Mutating a minibinder against bacterial 50S ribosomal protein L22

Target sequence: MDNISYAKLNNLRISPRKVMLVASALRNKSYLSAKRILKFADKKAALPLLKLLESAYVNGKNKGFKESAVYVKEVLVGPGATLKRGRFVSRGGHHKILKRTANITIKLEKKEEGGKNGE

Starting binder sequence: PSLTERIIAFLQSILDRIMQEVDEEDEEEEELEEQGVEYQYTEEELERDARLARIVTFILPLIVYLAENQ

Predicted structure:
Amino acid sequence: MDNISYAKLNNLRISPRKVMLVASALRNKSYLSAKRILKFADKKAALPLLKLLESAYVNGKNKGFKESAVYVKEVLVGPGATLKRGRFVSRGGHHKILKRTANITIKLEKKEEGGKNGE
Amino acid sequence: PSLTERIIAFLQSILDRIMQEVDEEDEEEEELEEQGVEYQYTEEELERDARLARIVTFILPLIVYLAENQ
Repeated sequence: MDNISYAKLNNLRISPRKVMLVASALRNKSYLSAKRILKFADKKAALPLLKLLESAYVNGKNKGFKESAVYVKEVLVGPGATLKRGRFVSRGGHHKILKRTANITIKLEKKEEGGKNGE
Repeated sequence: PSLTERIIAFLQSILDRIMQEVDEEDEEEEELEEQGVEYQYTEEELERDARLARIVTFILPLIVYLAENQ
């Protein structure tokens, strides 16, 4: 359906919990308001989310999405892969470091006007 | 800086502290998982996360509103 546009970002190296806090503030906001909100969010989460939000808008641009009429319909946040990083210590040991990642989907909806006035 | 700018900076500092606390908790959980310790959230911890989400959902739009109405 041409009134929905989305973008996905998988395995972002940021805590899903942190992303979910920011995502809660973006739901049901206009696209422009969501961009402004992200300016004041945590920089680690804000920059990837802003890029993702803009990607979702660009994906909808050819469908007639306009900045003034586009709203954030959904921000879905789930756990991504847990990354395992190894490092060598000087004594030949190996220490694993576990890092969480997040999978994020942003869905935008253009405002659907009642175009039924052409009676 | 104006009074409005000082209020915005204060609200931003609250946001930063919340995000830092989540980072610290994630680091603790990752360390426990590295040791093989199973970690389970208590009801109190889950309720706290919900409260933090409500606070963030209130603060972020408020900052935008203040910035737009300077």

The site on L22 combines a hydrophobic patch (L21, A25, I37, F40) with basic residues, including R17, K18, R36 and R100. The binder's first helix presents a long acidic face to target R17, K18 and R100. Its second helix lays V56, L60 and V64 across the hydrophobic patch, and a loop joins the two. Every structure here is a prediction, and every binding outcome is inferred from those structures with no measurement behind it.

Each variant is one binder mutation, made on the running best and compared with it.

1. E34A, in the first helix, has essentially no predicted effect. Binder E34 lies against target L98 and hydrogen bonds to its backbone. Alanine gives up that bond but still touches L98 and adds a contact with target K96, so the hydrogen bond seems dispensable. The starting design remains the running best.

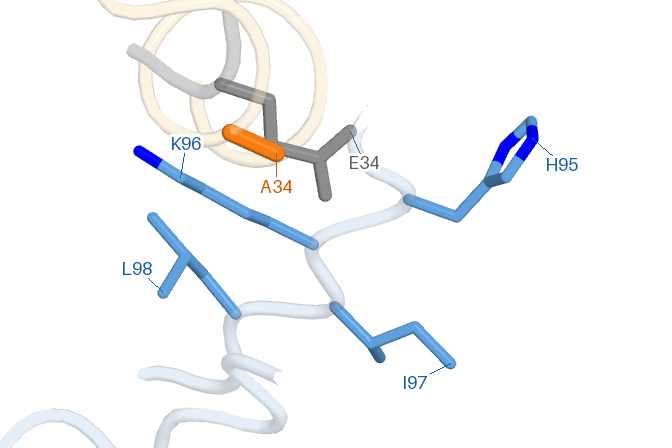
E34A beside target K96 and L98, with the old side chain in gray, the new one in orange and target residues in blue. The close-ups each come from a single predicted structure, whose polar contacts are dashed; the text follows the consensus of the predictions, so the two can differ.

2. E34V is computed to be unfavorable. Like alanine, valine trades the hydrogen bond for contact with target K96 and L98. Elsewhere, binder D16 and M19 reach target K43, while binder I63 leaves target F40. The local contacts do not separate valine from alanine, though a beta-branched side chain is generally less suited to a helix. E34 stays.

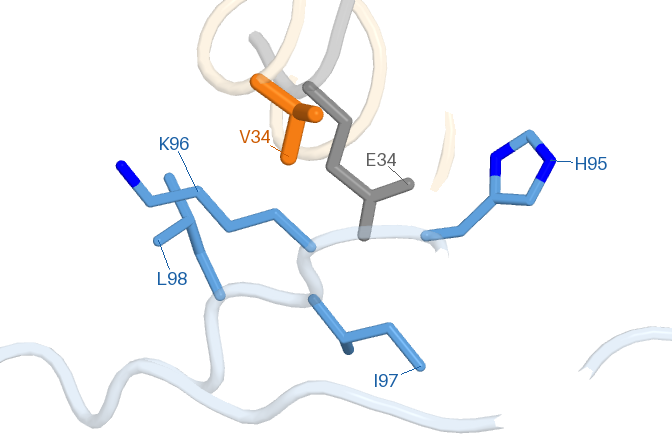
E34V next to target H95, K96, I97 and L98.

3. For E25I, also in the first helix, the predicted effect is positive. The salt bridge from binder E25 to target R17 becomes a nonpolar contact with the same arginine. Binder D26, E29 and D49 already offer R17 negative charge, so covering its hydrocarbon stem may be worth more than another carboxylate. Binder L15, D16 and M19 also gain contacts with target K43, while binder E29, E34 and I63 lose their packing against target R100, L98 and F40, respectively. E25I is carried forward as the running best.

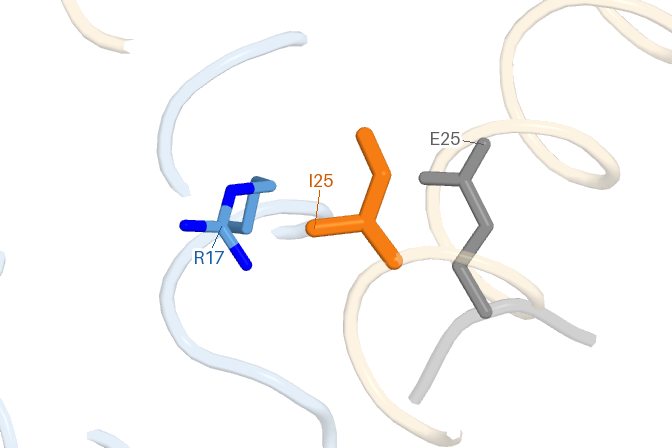
E25I and target R17.

4. V22H is computed to be strongly unfavorable. In the running best, binder V22 sits on the first helix against target R17 and K18. With histidine there, the binder can no longer be placed reliably on the target, so there are no new contacts to interpret. A rigid, polar ring may simply not fit so close to those two residues. Valine is retained.

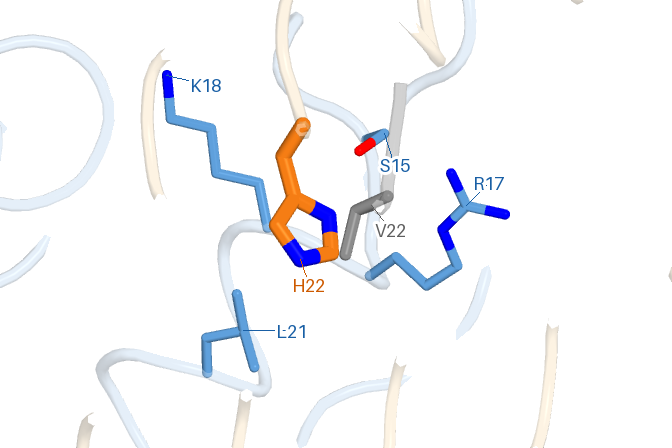
V22H among target S15, R17, K18 and L21.

5. E34A, this time on the I25 background, again comes out about even in the prediction. Binder E34 now has no consistent contact with the target, and alanine adds only a touch on target K96. This position appears to contribute little to the interface, and the running best is unchanged.

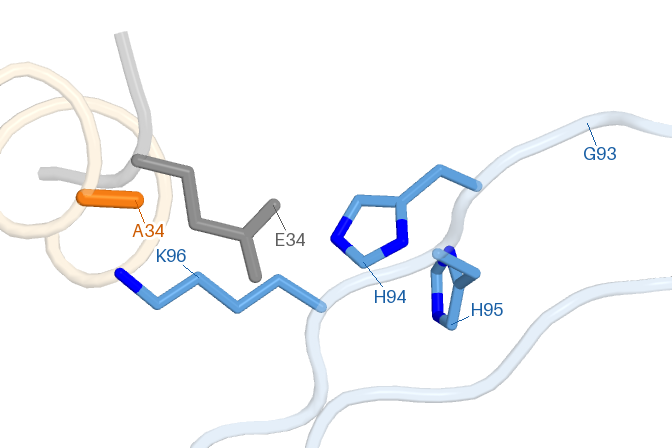
E34A near the target stretch from G93 to K96.

6. The predicted effect of D23G is negative. Binder D23, in the first helix, forms a salt bridge with target K18, whereas glycine hardly reaches that lysine. Binder Q12 also loses its hydrogen bond to the backbone of target F40, and there are new contacts from binder V22 to target L21 and from binder E34 to target L98. The lost charge pair is a likely cause, perhaps compounded by glycine's tendency to loosen a helix. D23 is kept.

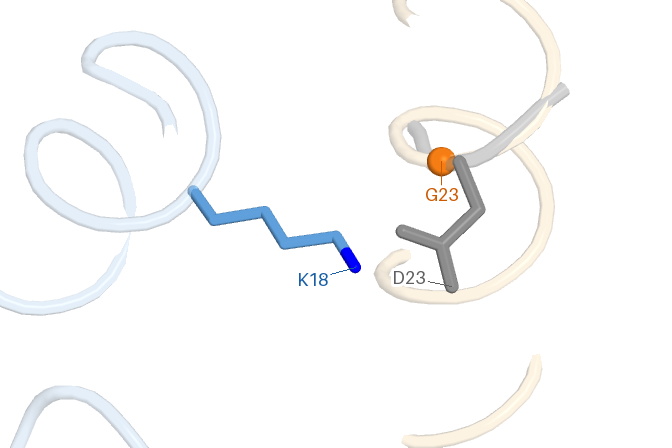
D23G and target K18.

7. E33Q is computed to be roughly neutral. Binder E33, late in the first helix, pairs with target R100, and glutamine only grazes it. Removing the charge while keeping a similar shape costs little, which suggests that this outlying salt bridge carries little weight. The mutation is not adopted.

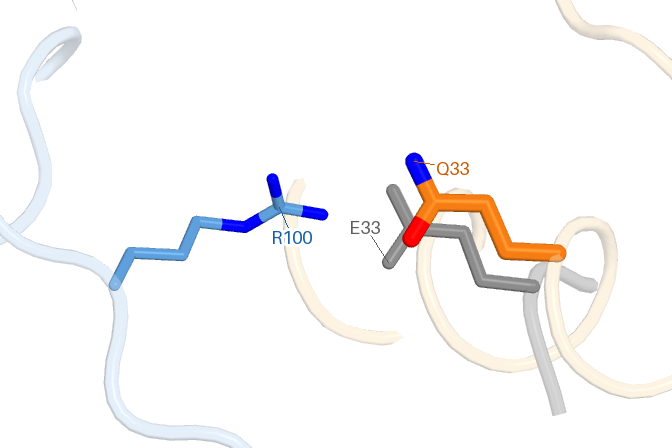
E33Q and target R100.

8. Q12W has a large negative predicted effect. Binder Q12, early in the first helix, hydrogen bonds to the backbone of target F40. Tryptophan loses that bond and rests against target F40, A41 and K43. The second helix's contacts change too: binder L60 leaves target A41, while binder T57 and P61 meet target S24 and K29. The bulky ring probably shifts how the binder sits while leaving a backbone group without its partner. Glutamine stays.

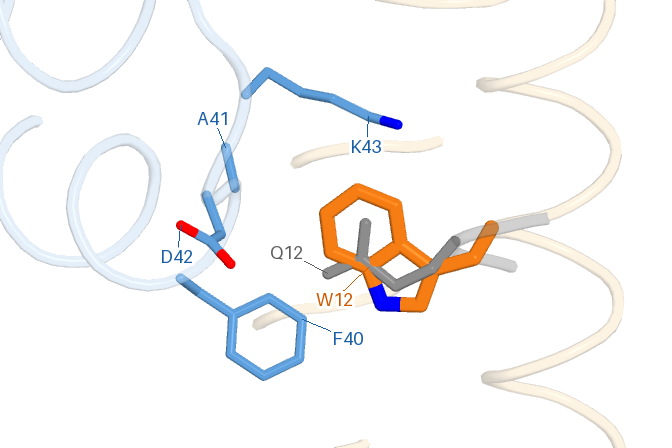
Q12W alongside target F40, A41, D42 and K43.

9. L52I, in the second helix, is computed to be highly unfavorable. Binder L52 only skims target L21, and isoleucine makes fuller contact with it. Binder L60 and I63 gain target F40, but binder L15, D16 and M19 all lose target K43, with M19 meeting target D42 instead. One reading is that branching near the backbone changes how the two binder helices fit together, so a closer local contact comes at the expense of the wider interface. L52 is retained.

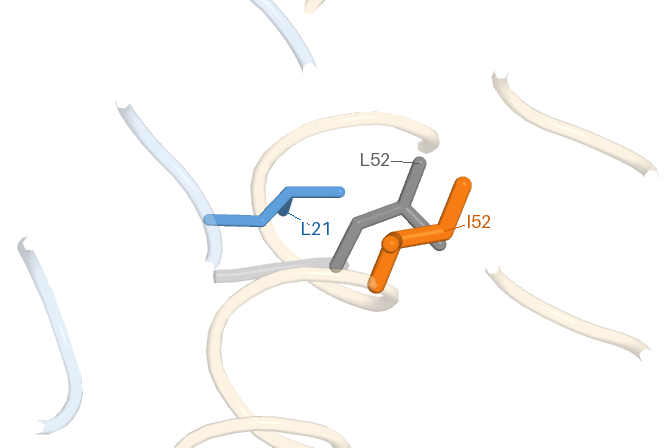
L52I and target L21.

10. With D23E, the predicted effect is negative. The charge is the same, but the longer glutamate lies against target K18 without forming the salt bridge. Binder M19 also loses K18, and binder Y41 loses its hydrogen bond to target R17, although binder V22 and D49 add contacts with target L21 and R17. Taken with D23G, this suggests that the position needs a carboxylate at aspartate's particular reach. The running best keeps D23.

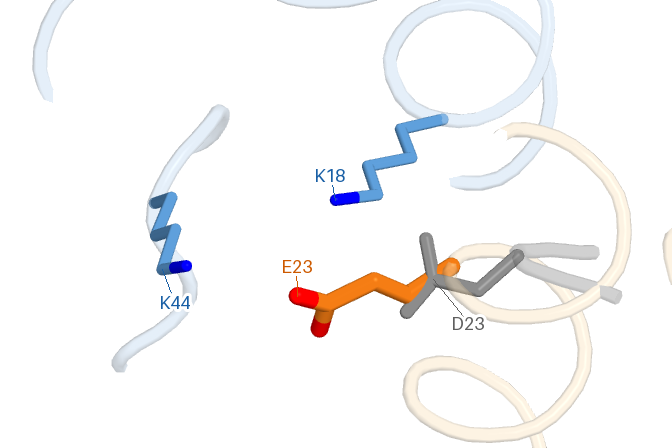
D23E with target K18 and K44.

11. E34F is computed to be unfavorable. Binder E34 has no lasting target contact to lose, and phenylalanine merely brushes target K96. The contacts do not explain the drop, though an exposed hydrophobic ring with nothing to cover is a plausible cost. The mutation is dropped.

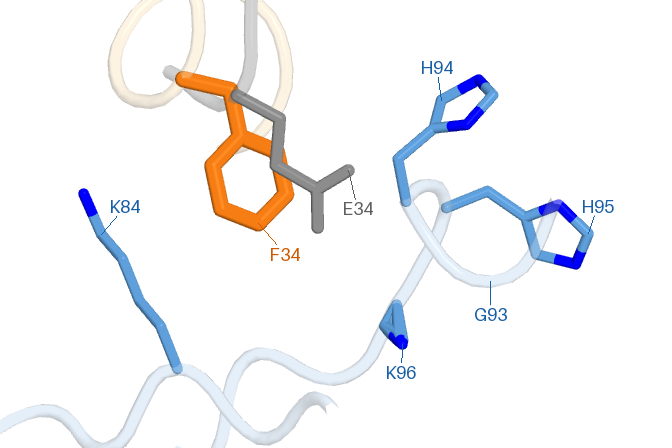
E34F near target K84, H95 and K96.

12. E33Y also has a negative predicted effect. The salt bridge to target R100 disappears, and the tyrosine lies against target K84 instead. Since glutamine loses the same bridge with little consequence, the aromatic side chain is a likelier culprit than the missing charge. E33 remains.

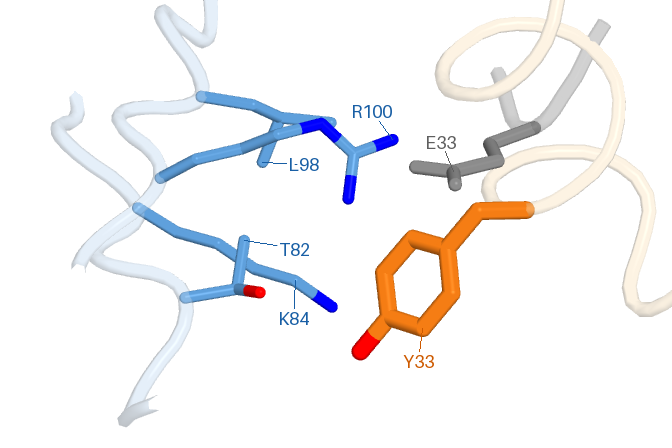
E33Y with target K84, L98 and R100.

13. L52G comes out as unfavorable in the prediction. Glycine, like leucine, makes only marginal contact with target L21. Binder Y41 gains packing against target R17, and binder R48 moves away from that same positive charge, neither of which looks harmful. The cost may therefore lie within the binder, where glycine could weaken the second helix and its packing. As with L52I, this points to a structural role for leucine, which stays.

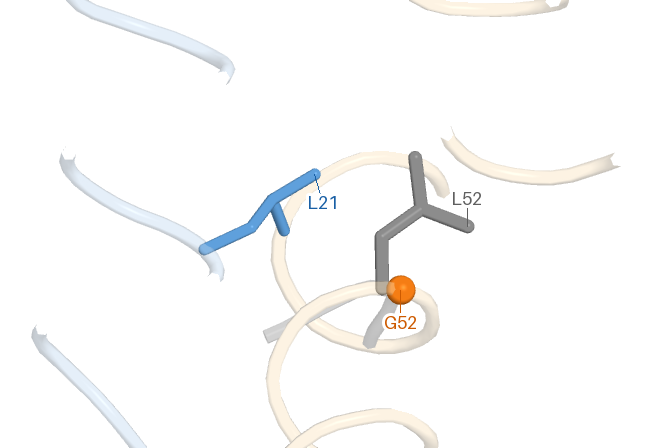
L52G and target L21.

14. V22A is computed to be favorable. Valine touches target R17 and K18, while alanine keeps only the R17 contact in this model. Binder R48 also no longer sits close to R17, where the two positive charges would repel. A smaller side chain that suits a helix may let the binder settle more comfortably, consistent with the result for histidine. A22 joins I25 in the running best.

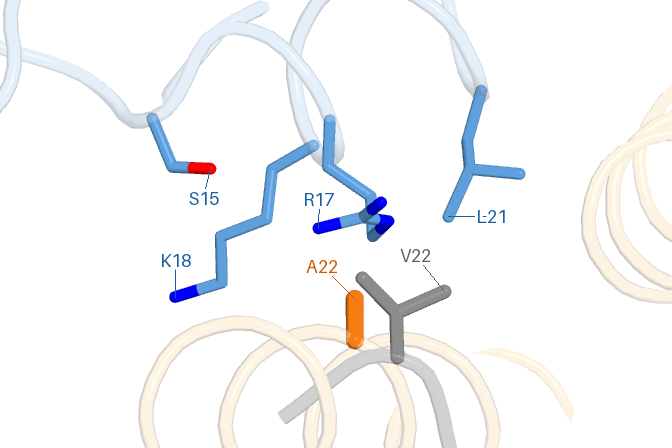
V22A among target S15, R17, K18 and L21.

15. For A22R, the predicted effect is negative. Arginine reaches target R17, K18 and L21, more than alanine does, but brings a positive charge next to R17. Binder L15, D16 and M19 lose target K43, despite gains from binder M19 to target D42, binder Y41 to target R17 and binder L60 to target F40. Bulk and repulsion probably both count, and arginine's flexibility may be why it fares less badly than histidine did. Alanine is kept.

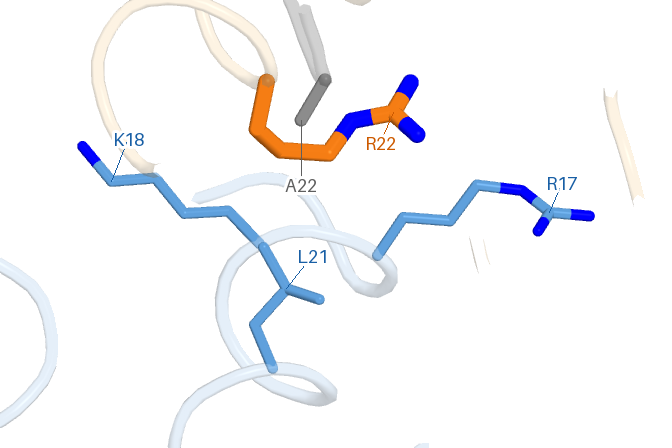
A22R with target R17, K18 and L21.

16. L46K leaves the prediction about where it was. Neither leucine nor lysine at this position in the second helix makes a persistent target contact. Binder Y41 loses its hydrogen bond to target R17, with no evident penalty. A positive charge seems tolerable away from the interface, but the running best does not change.

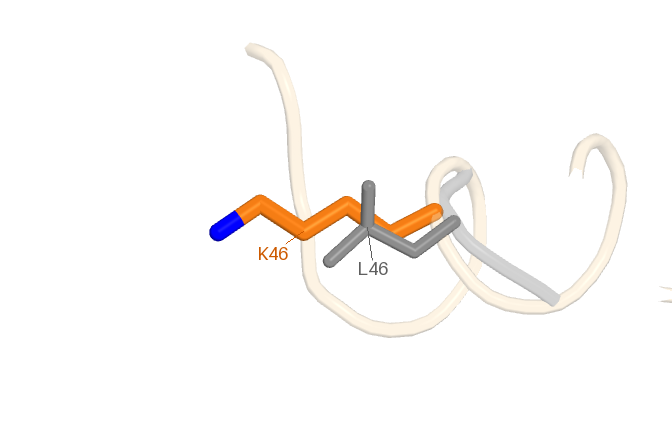
L46K, with no target residue close enough to be drawn.

17. The predicted effect of P61E is positive. Binder P61, in the second helix, lies at the fringe of target K29 and I37. Glutamate both rests against K29 and forms a salt bridge with it, and replacing proline may also make the helix more regular. Binder Q12 gains contact with target D42 and a hydrogen bond to target K43. These gains apparently outweigh binder T57 losing its hydrogen bond to the backbone of target S24, binder L60 leaving target A25, and binder R48 returning to the vicinity of target R17. E61 is carried forward.

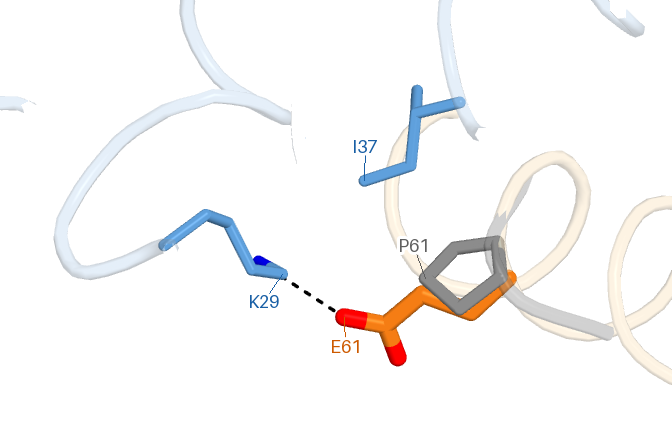
P61E with target K29 and I37.

The best design overall combines E25I, V22A and P61E. It is predicted to bind far better than the starting design, and its interface is modelled with confidence.

Final binder sequence: PSLTERIIAFLQSILDRIMQEADEIDEEEEELEEQGVEYQYTEEELERDARLARIVTFILELIVYLAENQ

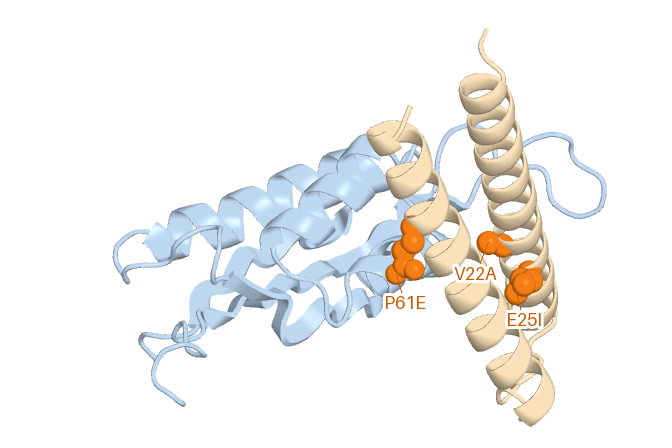
The whole final complex, with the target in pale blue, the binder in pale orange and the side chains that differ from the start as orange spheres.

For this target, the predictions favor acidic side chains placed to reach particular basic residues. Binder D23 pairs with target K18, where neither glycine nor glutamate substitutes, and binder E61 pairs with target K29. The final model also has binder D26, E29 and D49 around target R17, binder D16 at target K43 and binder E68 at target R36, though none of these was mutated. Next to target R17, the favored choices are nonpolar: a small alanine at binder position 22 and isoleucine at 25.

Binder M19, V56, L60, V64 and A67 cover the hydrophobic surface formed by target L21, I37, F40 and A41, a role seen in the models but not tested by mutation. The predictions also favor keeping binder Q12, which hydrogen bonds to the target backbone at F40 and D42, and binder L52, which probably supports the fold. Binder positions 33, 34 and 46 tolerate glutamine, alanine and lysine, respectively, without a gain.

They disfavor bulky or positive side chains at binder position 22, aromatic rings at 12, 33 and 34, valine at 34, and isoleucine or glycine at 52. Extra contact alone is a poor guide here, since Q12W, L52I and A22R each touch more of the target locally and all are computed to be unfavorable.